The starting design was a 63-residue minibinder whose third and fourth helices lay against a corrinoid adenosyltransferase from Bacteroidales.

Starting binder: GETEPKRAAKAFADDPRVRAAFADAGFGEHLDFLRDLADDEDDDGDDEVIRRLLWIFGRLAVR

Target: MKIYTKTGDEGKTSLVGGKRVPKNHPRVMAYGDIDELISWIGLLRAGLPEHDYELRRIQCALMNGSAHIAAEDSSKPLPAFPEEDIAWIEGQIDKMTQTIPEQKAFVLPSGPREAALCHVARTVCRRCERSSIAIGGQQGEDVRKTVKYINRLSDYLFTLARYVTNAKGLVEDFWLP

The two are predicted to dock like this:
Amino acid sequence: MKIYTKTGDEGKTSLVGGKRVPKNHPRVMAYGDIDELISWIGLLRAGLPEHDYELRRIQCALMNGSAHIAAEDSSKPLPAFPEEDIAWIEGQIDKMTQTIPEQKAFVLPSGPREAALCHVARTVCRRCERSSIAIGGQQGEDVRKTVKYINRLSDYLFTLARYVTNAKGLVEDFWLP
Amino acid sequence: GETEPKRAAKAFADDPRVRAAFADAGFGEHLDFLRDLADDEDDDGDDEVIRRLLWIFGRLAVR
Repeated sequence: MKIYTKTGDEGKTSLVGGKRVPKNHPRVMAYGDIDELISWIGLLRAGLPEHDYELRRIQCALMNGSAHIAAEDSSKPLPAFPEEDIAWIEGQIDKMTQTIPEQKAFVLPSGPREAALCHVARTVCRRCERSSIAIGGQQGEDVRKTVKYINRLSDYLFTLARYVTNAKGLVEDFWLP
Repeated sequence: GETEPKRAAKAFADDPRVRAAFADAGFGEHLDFLRDLADDEDDDGDDEVIRRLLWIFGRLAVR
């Protein structure tokens, strides 16, 4: 199977009621943004091999959520988004938080390379949340779980940036207005 | 009848290398879902969903 398709070359994708929809349709934008996020997480895996298991699990959850967004209007049900992944990522945040200093001021998004990449991924993750919400309408339960997961993931990435910085014995860059 | 998205989805889902990659990622059921949509040739209302899923899933299979 060819990796490229010609049906999207004109800045439009499929037909609905005899009309093609634009690639900037909210649903297309949402899973497109998630695709970018998955790629940033992939880059993080290359630089953080000690977190590879967790980051791979995150990529899989994002792929699952992306599928739910894409298939929300399907005539058949997709297997449910696993609720346990939301609890799991919350647990990971809590676990890392126990090992880093109490945050007493705003943290500027900097630090070692992998911490800075966490902050880039975090801002992409926040865009994923906005684009998923922008789809609008009454979203099904699994899309709502996906949005909740994405919300937690941004907190995870913030915490991971702090964790990596502190694990290297470096001082975080606090902003005091 | 069989539409282009359904034909593409069947070719994708029936490829043994795709099957192995999806099993490794824990997505075997998602590939089955795509295949099931493609089998329903009397309902072309899912062609848009099939196109979206092929776009999403194609990135996993390339690796």

The binder's third helix ran from target Cys60, Met63 and Asn64 to the target loop spanning Asp73 to Pro79. Its fourth helix reached from that loop across target Ala67, Ala70 and Ala71 to Tyr31 and Asp35. All structures were computed, and each effect reflects how a predicted interface was rated, not a measurement.

The first design combined E48Q and F57L. Binder Glu48 had hydrogen-bonded to target Ser14, and Phe57 had rested on target Ala67. Predicted binding was greatly reduced. The binder sat differently, with Gln48 grazing target Tyr31 and Asp35, and Leu57 against target Pro79. Losing either original contact may have unseated it.

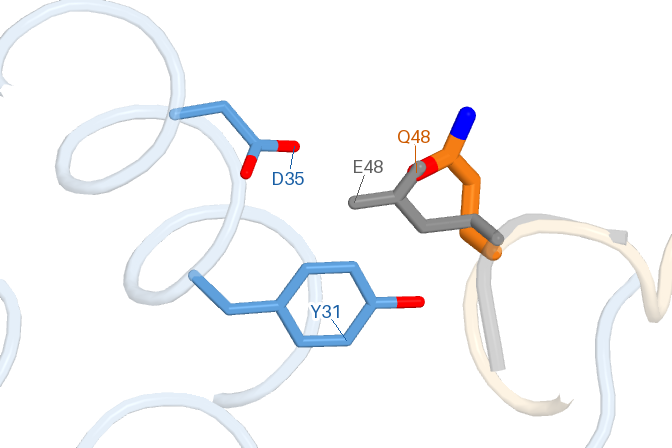
E48Q near target Tyr31 and Asp35, with the old binder laid onto the new pose (old side chain gray, new orange, target residues blue). In every panel, a dashed line is a polar contact in that particular model; only those that persist from model to model count as bonds in the text.

A8G and D40F changed two peripheral binder residues: Ala8 in the first helix had brushed target Met1, and Asp40 in a loop had brushed target Lys76. The design came out far behind in the prediction and could not be placed reliably. Glycine may have loosened the helix, or phenylalanine may have suited the acidic loop poorly.

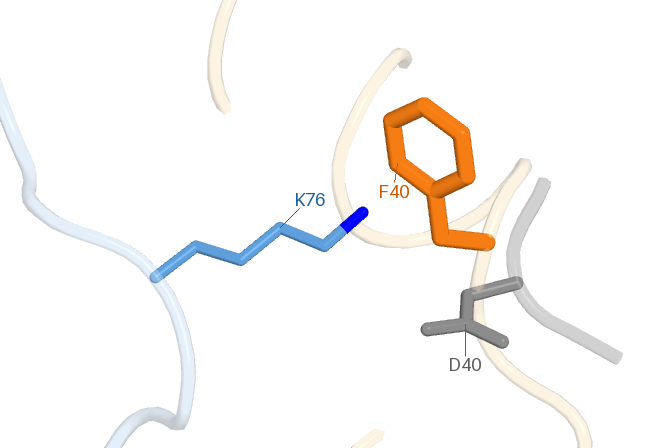
D40F beside target Lys76, overlaid on the earlier pose.

E48I replaced the binder glutamate that bonded to target Ser14. Predicted binding was essentially unchanged, and the start remained the baseline. Ile48 found no steady partner, while binder Phe57 gained contact with target Met63. The hydrogen bond therefore seemed dispensable, which cast suspicion on F57L in the first design.

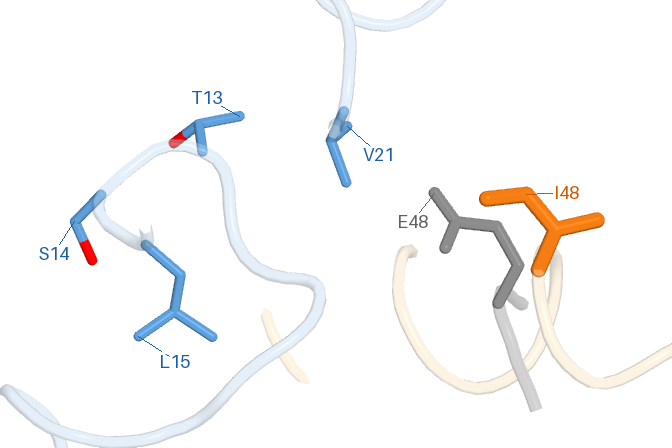
E48I with target Thr13, Ser14, Leu15 and Val21.

F33N put a small amide in place of a third-helix ring that had nestled among target Ala71, Lys76, Pro77 and Leu78. The substitution was predicted to diminish binding sharply. No dependable pose emerged, probably because asparagine could not supply the broad nonpolar surface that held this target loop.

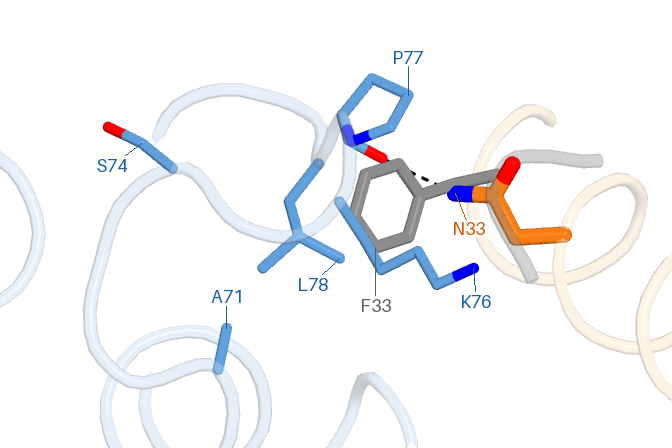
F33N among target Ala71, Lys76, Pro77 and Leu78.

Next came V49A and V62I in the fourth helix. Val49 had touched target Ala71, Asp73 and Ser74, whereas Val62 had no consistent contact. The prediction put the design about level with the baseline, and it was not kept. Ala49 retained only target Ser74, and binder Asp36 lost its backbone hydrogen bond to target Lys76. New contacts, Ile62 with target Ile3 and Leu37 with target Ser74, may have compensated.

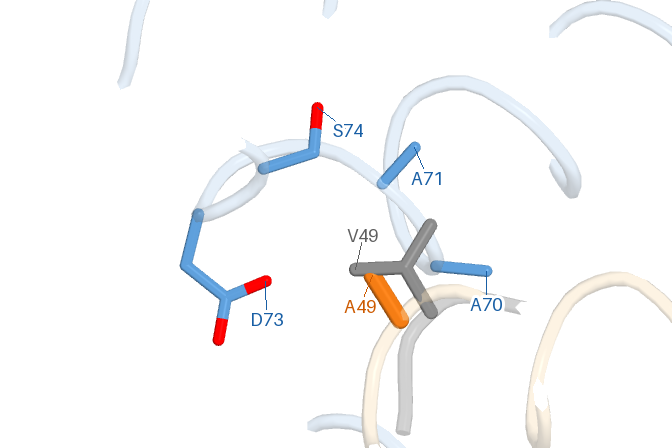
V49A facing target Ala70, Ala71, Asp73 and Ser74.

F27L and F33W altered both phenylalanines of the third helix. Phe27 had covered target Cys60, Met63 and Asn64, and Phe33 had held the target loop. Predicted binding fell steeply, leaving the binder's position uncertain. Leucine may have been too small or tryptophan too bulky, but their effects could not be separated.

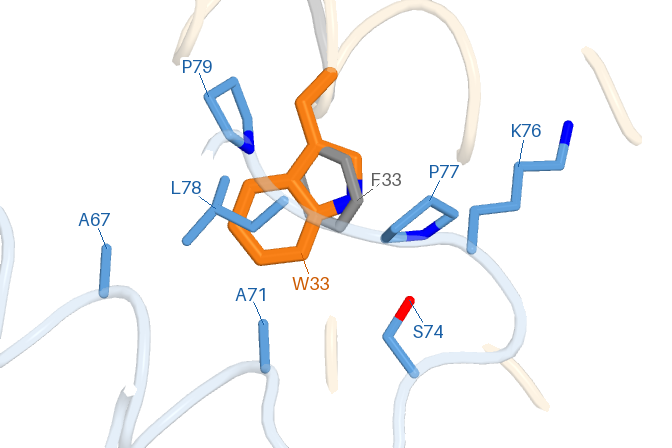
F33W near target Ala71 and Lys76 to Pro79, overlaid on the earlier pose.

E29A and V62H lay at the binder's margins, where Glu29 had skimmed target Pro79 and Val62 lacked a steady partner. This design came out ahead in the prediction and became the baseline. Ala29 still only skimmed the proline and His62 made no lasting contact, though binder Phe57 gained target Met63. E48I had produced that same gain without benefit, so the contacts did not explain the result.

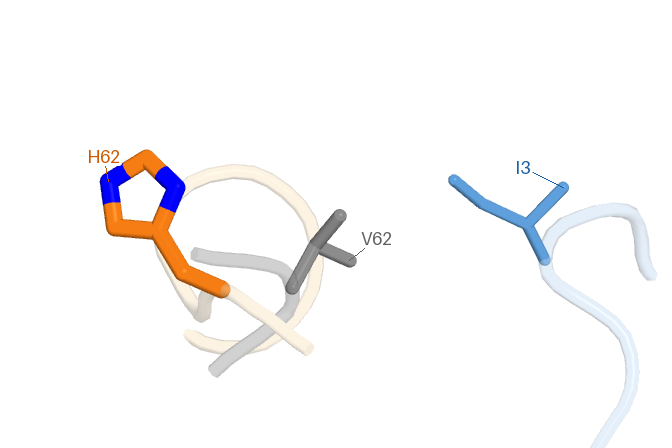
V62H near target Ile3.

R51P and R52E replaced neighbouring arginines in the fourth helix. Arg51 had leaned on target Ser14. Arg52 had lain against target Arg27 (despite their like charge), Tyr31 and Ala70, hydrogen-bonding to that alanine's backbone and forming a salt bridge with target Asp73. Predicted binding was greatly reduced. The pose shifted, Pro51 merely grazed target Leu15, and Glu52 kept only target Tyr31. Binder Asp40 gained a salt bridge to target Lys76, but Asp36 lost its bond there. Proline plausibly strained the helix, and glutamate could not pair with an aspartate.

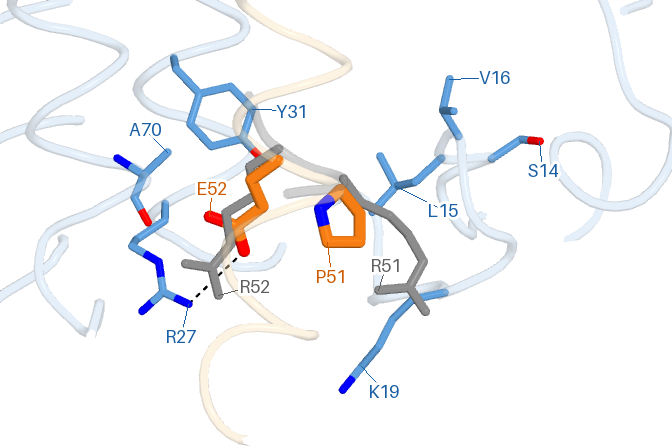
R52E and R51P with target Ser14, Leu15, Arg27, Tyr31 and Ala70.

D47K reversed a binder charge that had no steady target contact, while V49L lengthened the side chain facing target Ala71, Asp73 and Ser74. The pair finished far behind in the prediction, without a reliable pose. Leucine may have crowded the target loop, or lysine may have destabilized the start of the helix, where acidic residues are generally favored.

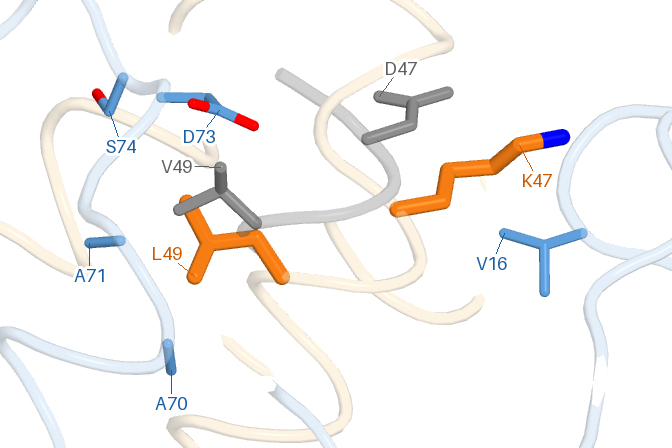
V49L and D47K with target Val16, Ala71, Asp73 and Ser74.

D43N and I56V followed. Asp43, in a binder loop, had no regular partner, and Ile56 had sat against target Tyr31 and Ser66. Predicted binding was improved, and both substitutions joined the baseline. Asn43 hydrogen-bonded to target Ser75, Val56 kept the isoleucine's partners, and binder Leu53 reached target Ala71. The new bond, closer seating around the smaller valine, or both could have helped.

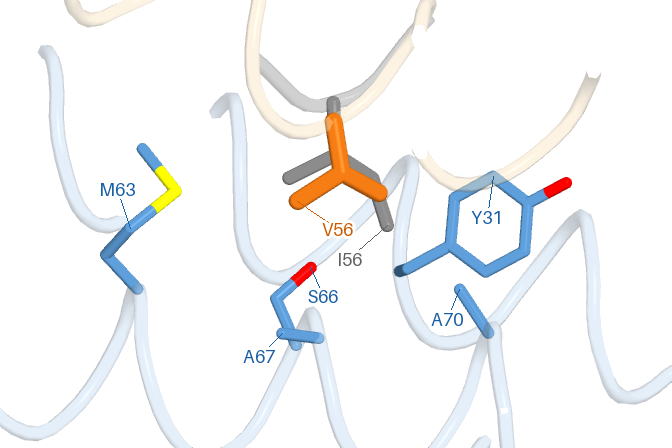
I56V among target Tyr31, Met63, Ser66 and Ala67.

A29I enlarged the binder alanine that lightly touched target Pro79. The design came out behind in the prediction. Ile29 pressed against the proline, but binder Phe33 lost target Ala71, suggesting that bulk at the rim had disturbed a more valuable contact.

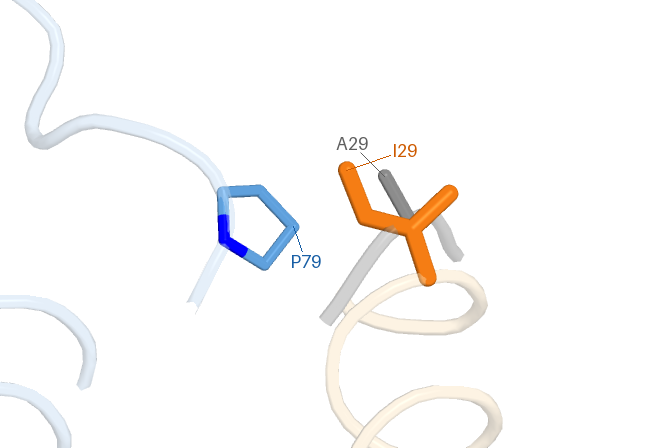
A29I beside target Pro79.

R52I alone removed the binder arginine that linked target Tyr31, Ala70 and Asp73. It was predicted to diminish binding severely, and the binder found no settled placement. A nonpolar side chain apparently could not stand in for arginine's reach, hydrogen bond and salt bridge.

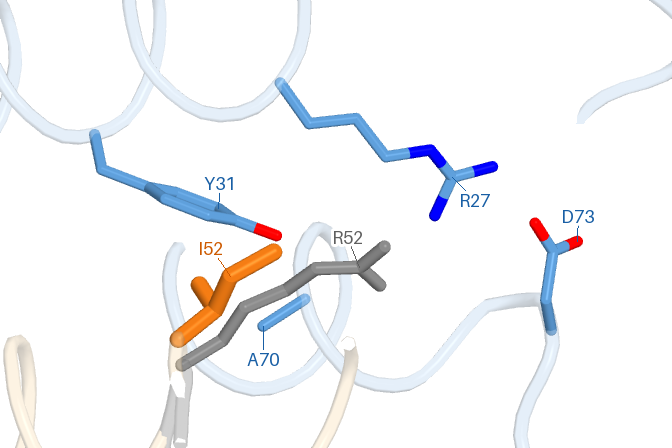
R52I with target Arg27, Tyr31, Ala70 and Asp73.

L60F introduced a ring late in the fourth helix, where leucine had touched target Met63. The substitution was predicted to boost binding and was carried forward. Binder Phe60 kept the methionine and added target Cys60, so the larger side chain probably covered this sulfur-containing, hydrophobic patch more fully.

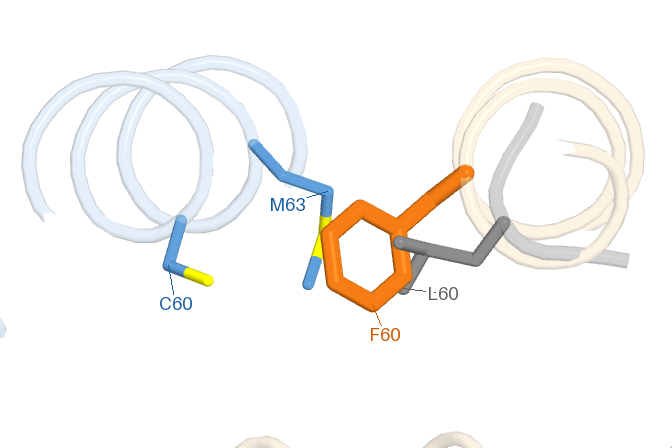
L60F against target Cys60 and Met63.

F27Y and R59K were both conservative. Binder Phe27 had rested on target Cys60, Met63 and Asn64, and Arg59 had formed a salt bridge with target Asp35. Predicted binding was reduced. Tyr27 kept its neighbours and hydrogen-bonded to the backbone of target Cys60, while Lys59 touched the aspartate without bridging to it. The lost charge pair, or the cost of burying a hydroxyl, may have outweighed the new bond.

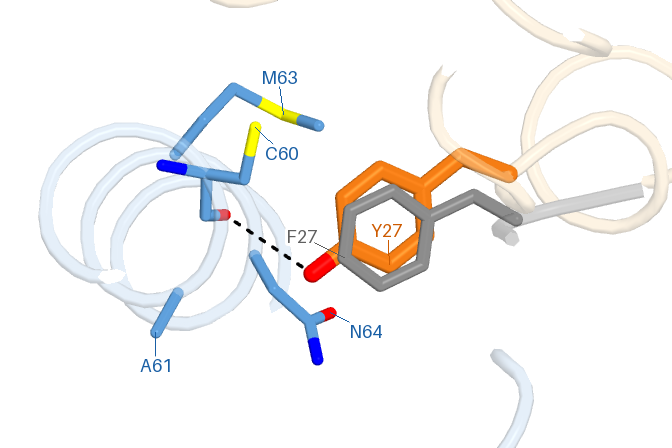
F27Y with target Cys60, Ala61, Met63 and Asn64.

V49Y and V56M enlarged two binder valines. Val49 had faced target Ala71, Asp73 and Ser74, and Val56 by now touched target Tyr31, Met63 and Ser66. The design trailed far behind in the prediction and had no trustworthy pose. Either larger side chain might have propped the fourth helix away from the target.

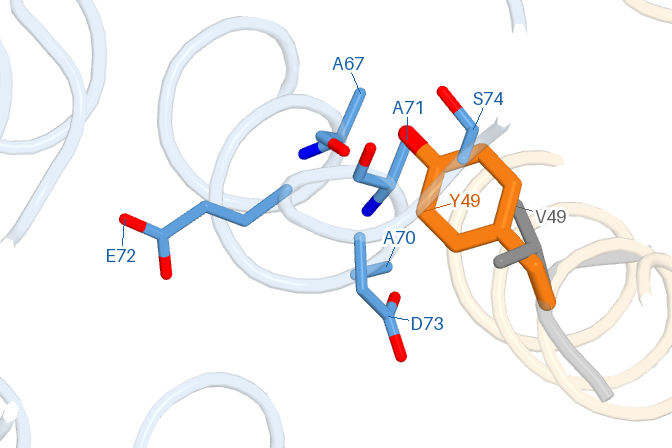
V49Y near target Ala70, Ala71, Asp73 and Ser74, overlaid on the earlier pose.

R63N changed the binder's last residue, which had lain against target Ile38. Predicted binding declined. Asn63 made no persistent contact, presumably being too short to reach the isoleucine as arginine's long chain had.

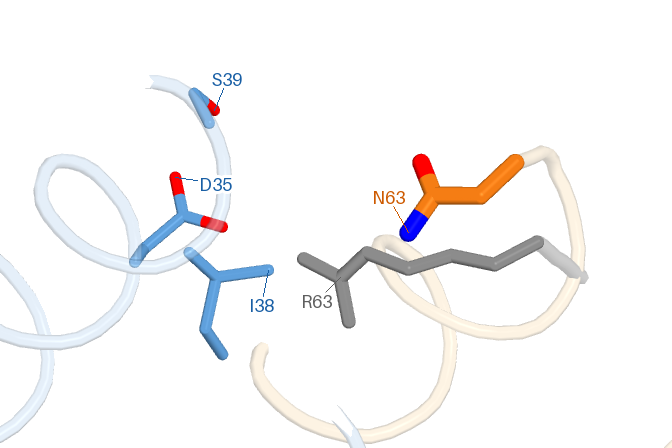
R63N near target Asp35, Ile38 and Ser39.

D24Y and F33K replaced binder Asp24, a second-helix residue salt-bridged to target Arg56, and Phe33, the ring against target Ala71 and the adjoining loop. Together they were predicted to diminish binding. Tyr24 hardly met the arginine, and Lys33 kept only target Leu78. Binder Val56 gained target Ala67, but Asp36 lost its bond to target Lys76 and Phe60 slipped off target Cys60. Both the missing salt bridge and the looser hold on the loop could have contributed.

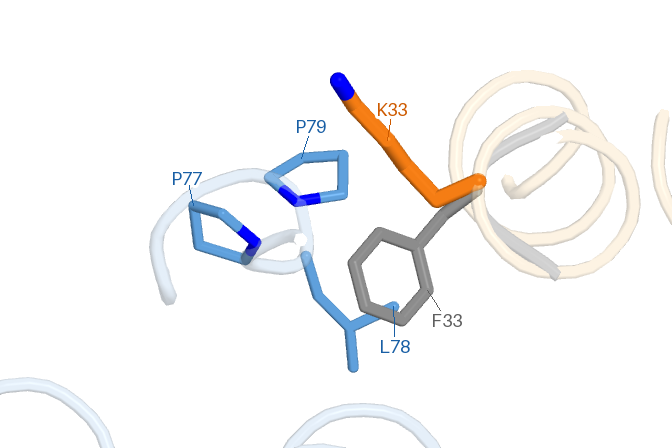
F33K with target Pro77, Leu78 and Pro79, the old binder laid onto the new pose.

F57N made a binder position polar where its ring had covered target Met63 and Ala67. Predicted binding was greatly reduced, and no convincing pose remained. The small amide likely left this nonpolar surface without a suitable partner.

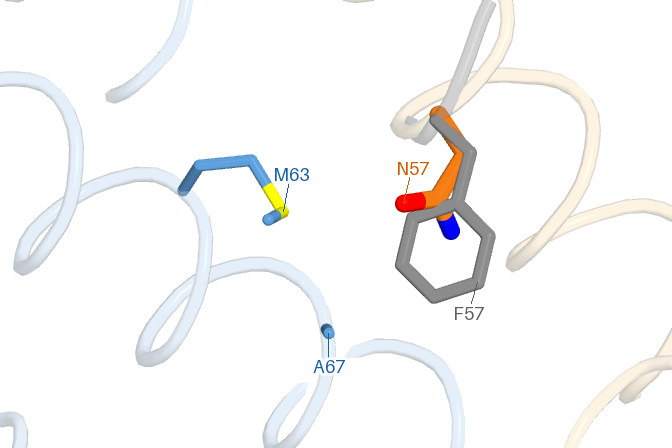
F57N beside target Met63 and Ala67, overlaid on the earlier pose.

The best design was the baseline reached with L60F, which also carried E29A, D43N, I56V and V62H. It came out far ahead of the start in the prediction, with a confidently modelled interface.

Final binder: GETEPKRAAKAFADDPRVRAAFADAGFGAHLDFLRDLADDEDNDGDDEVIRRLLWVFGRFAHR

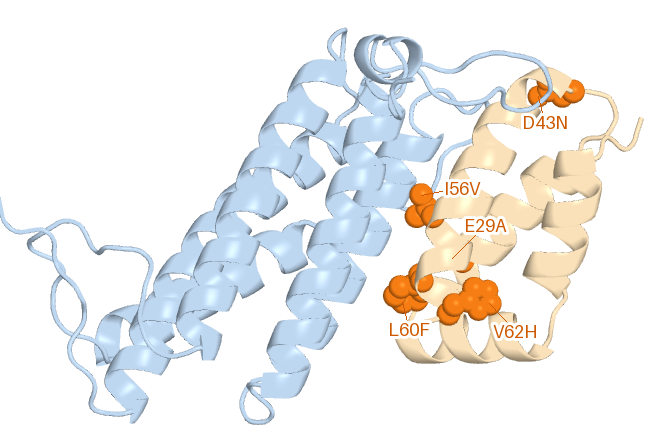
The final complex, with the target pale blue, the binder pale orange and side chains that differ from the start as orange spheres.

Overall, the predictions favored phenylalanines on the target's nonpolar surfaces: binder Phe33 against target Ala71 and Lys76 to Leu78, Phe57 over target Met63 and Ala67, and Phe60 alongside Phe27 at target Cys60 and Met63. They also favored binder Arg52, reaching target Asp73 and the Ala70 backbone, and the long Arg63 at target Ile38. Paired substitutions suggested, less firmly, keeping small side chains at binder positions 49 and 56 and preserving the salt bridges from Arg59 to target Asp35 and from Asp24 to target Arg56. Binder Asp36 and Asp46, never varied, supplied hydrogen bonds to the target loop, while binder positions 48 and 62 allowed some change. The predictions disfavored polar replacements for Phe33 or Phe57, loss of Arg52 and bulk at binder position 29, and possibly glycine or proline within the binder's helices.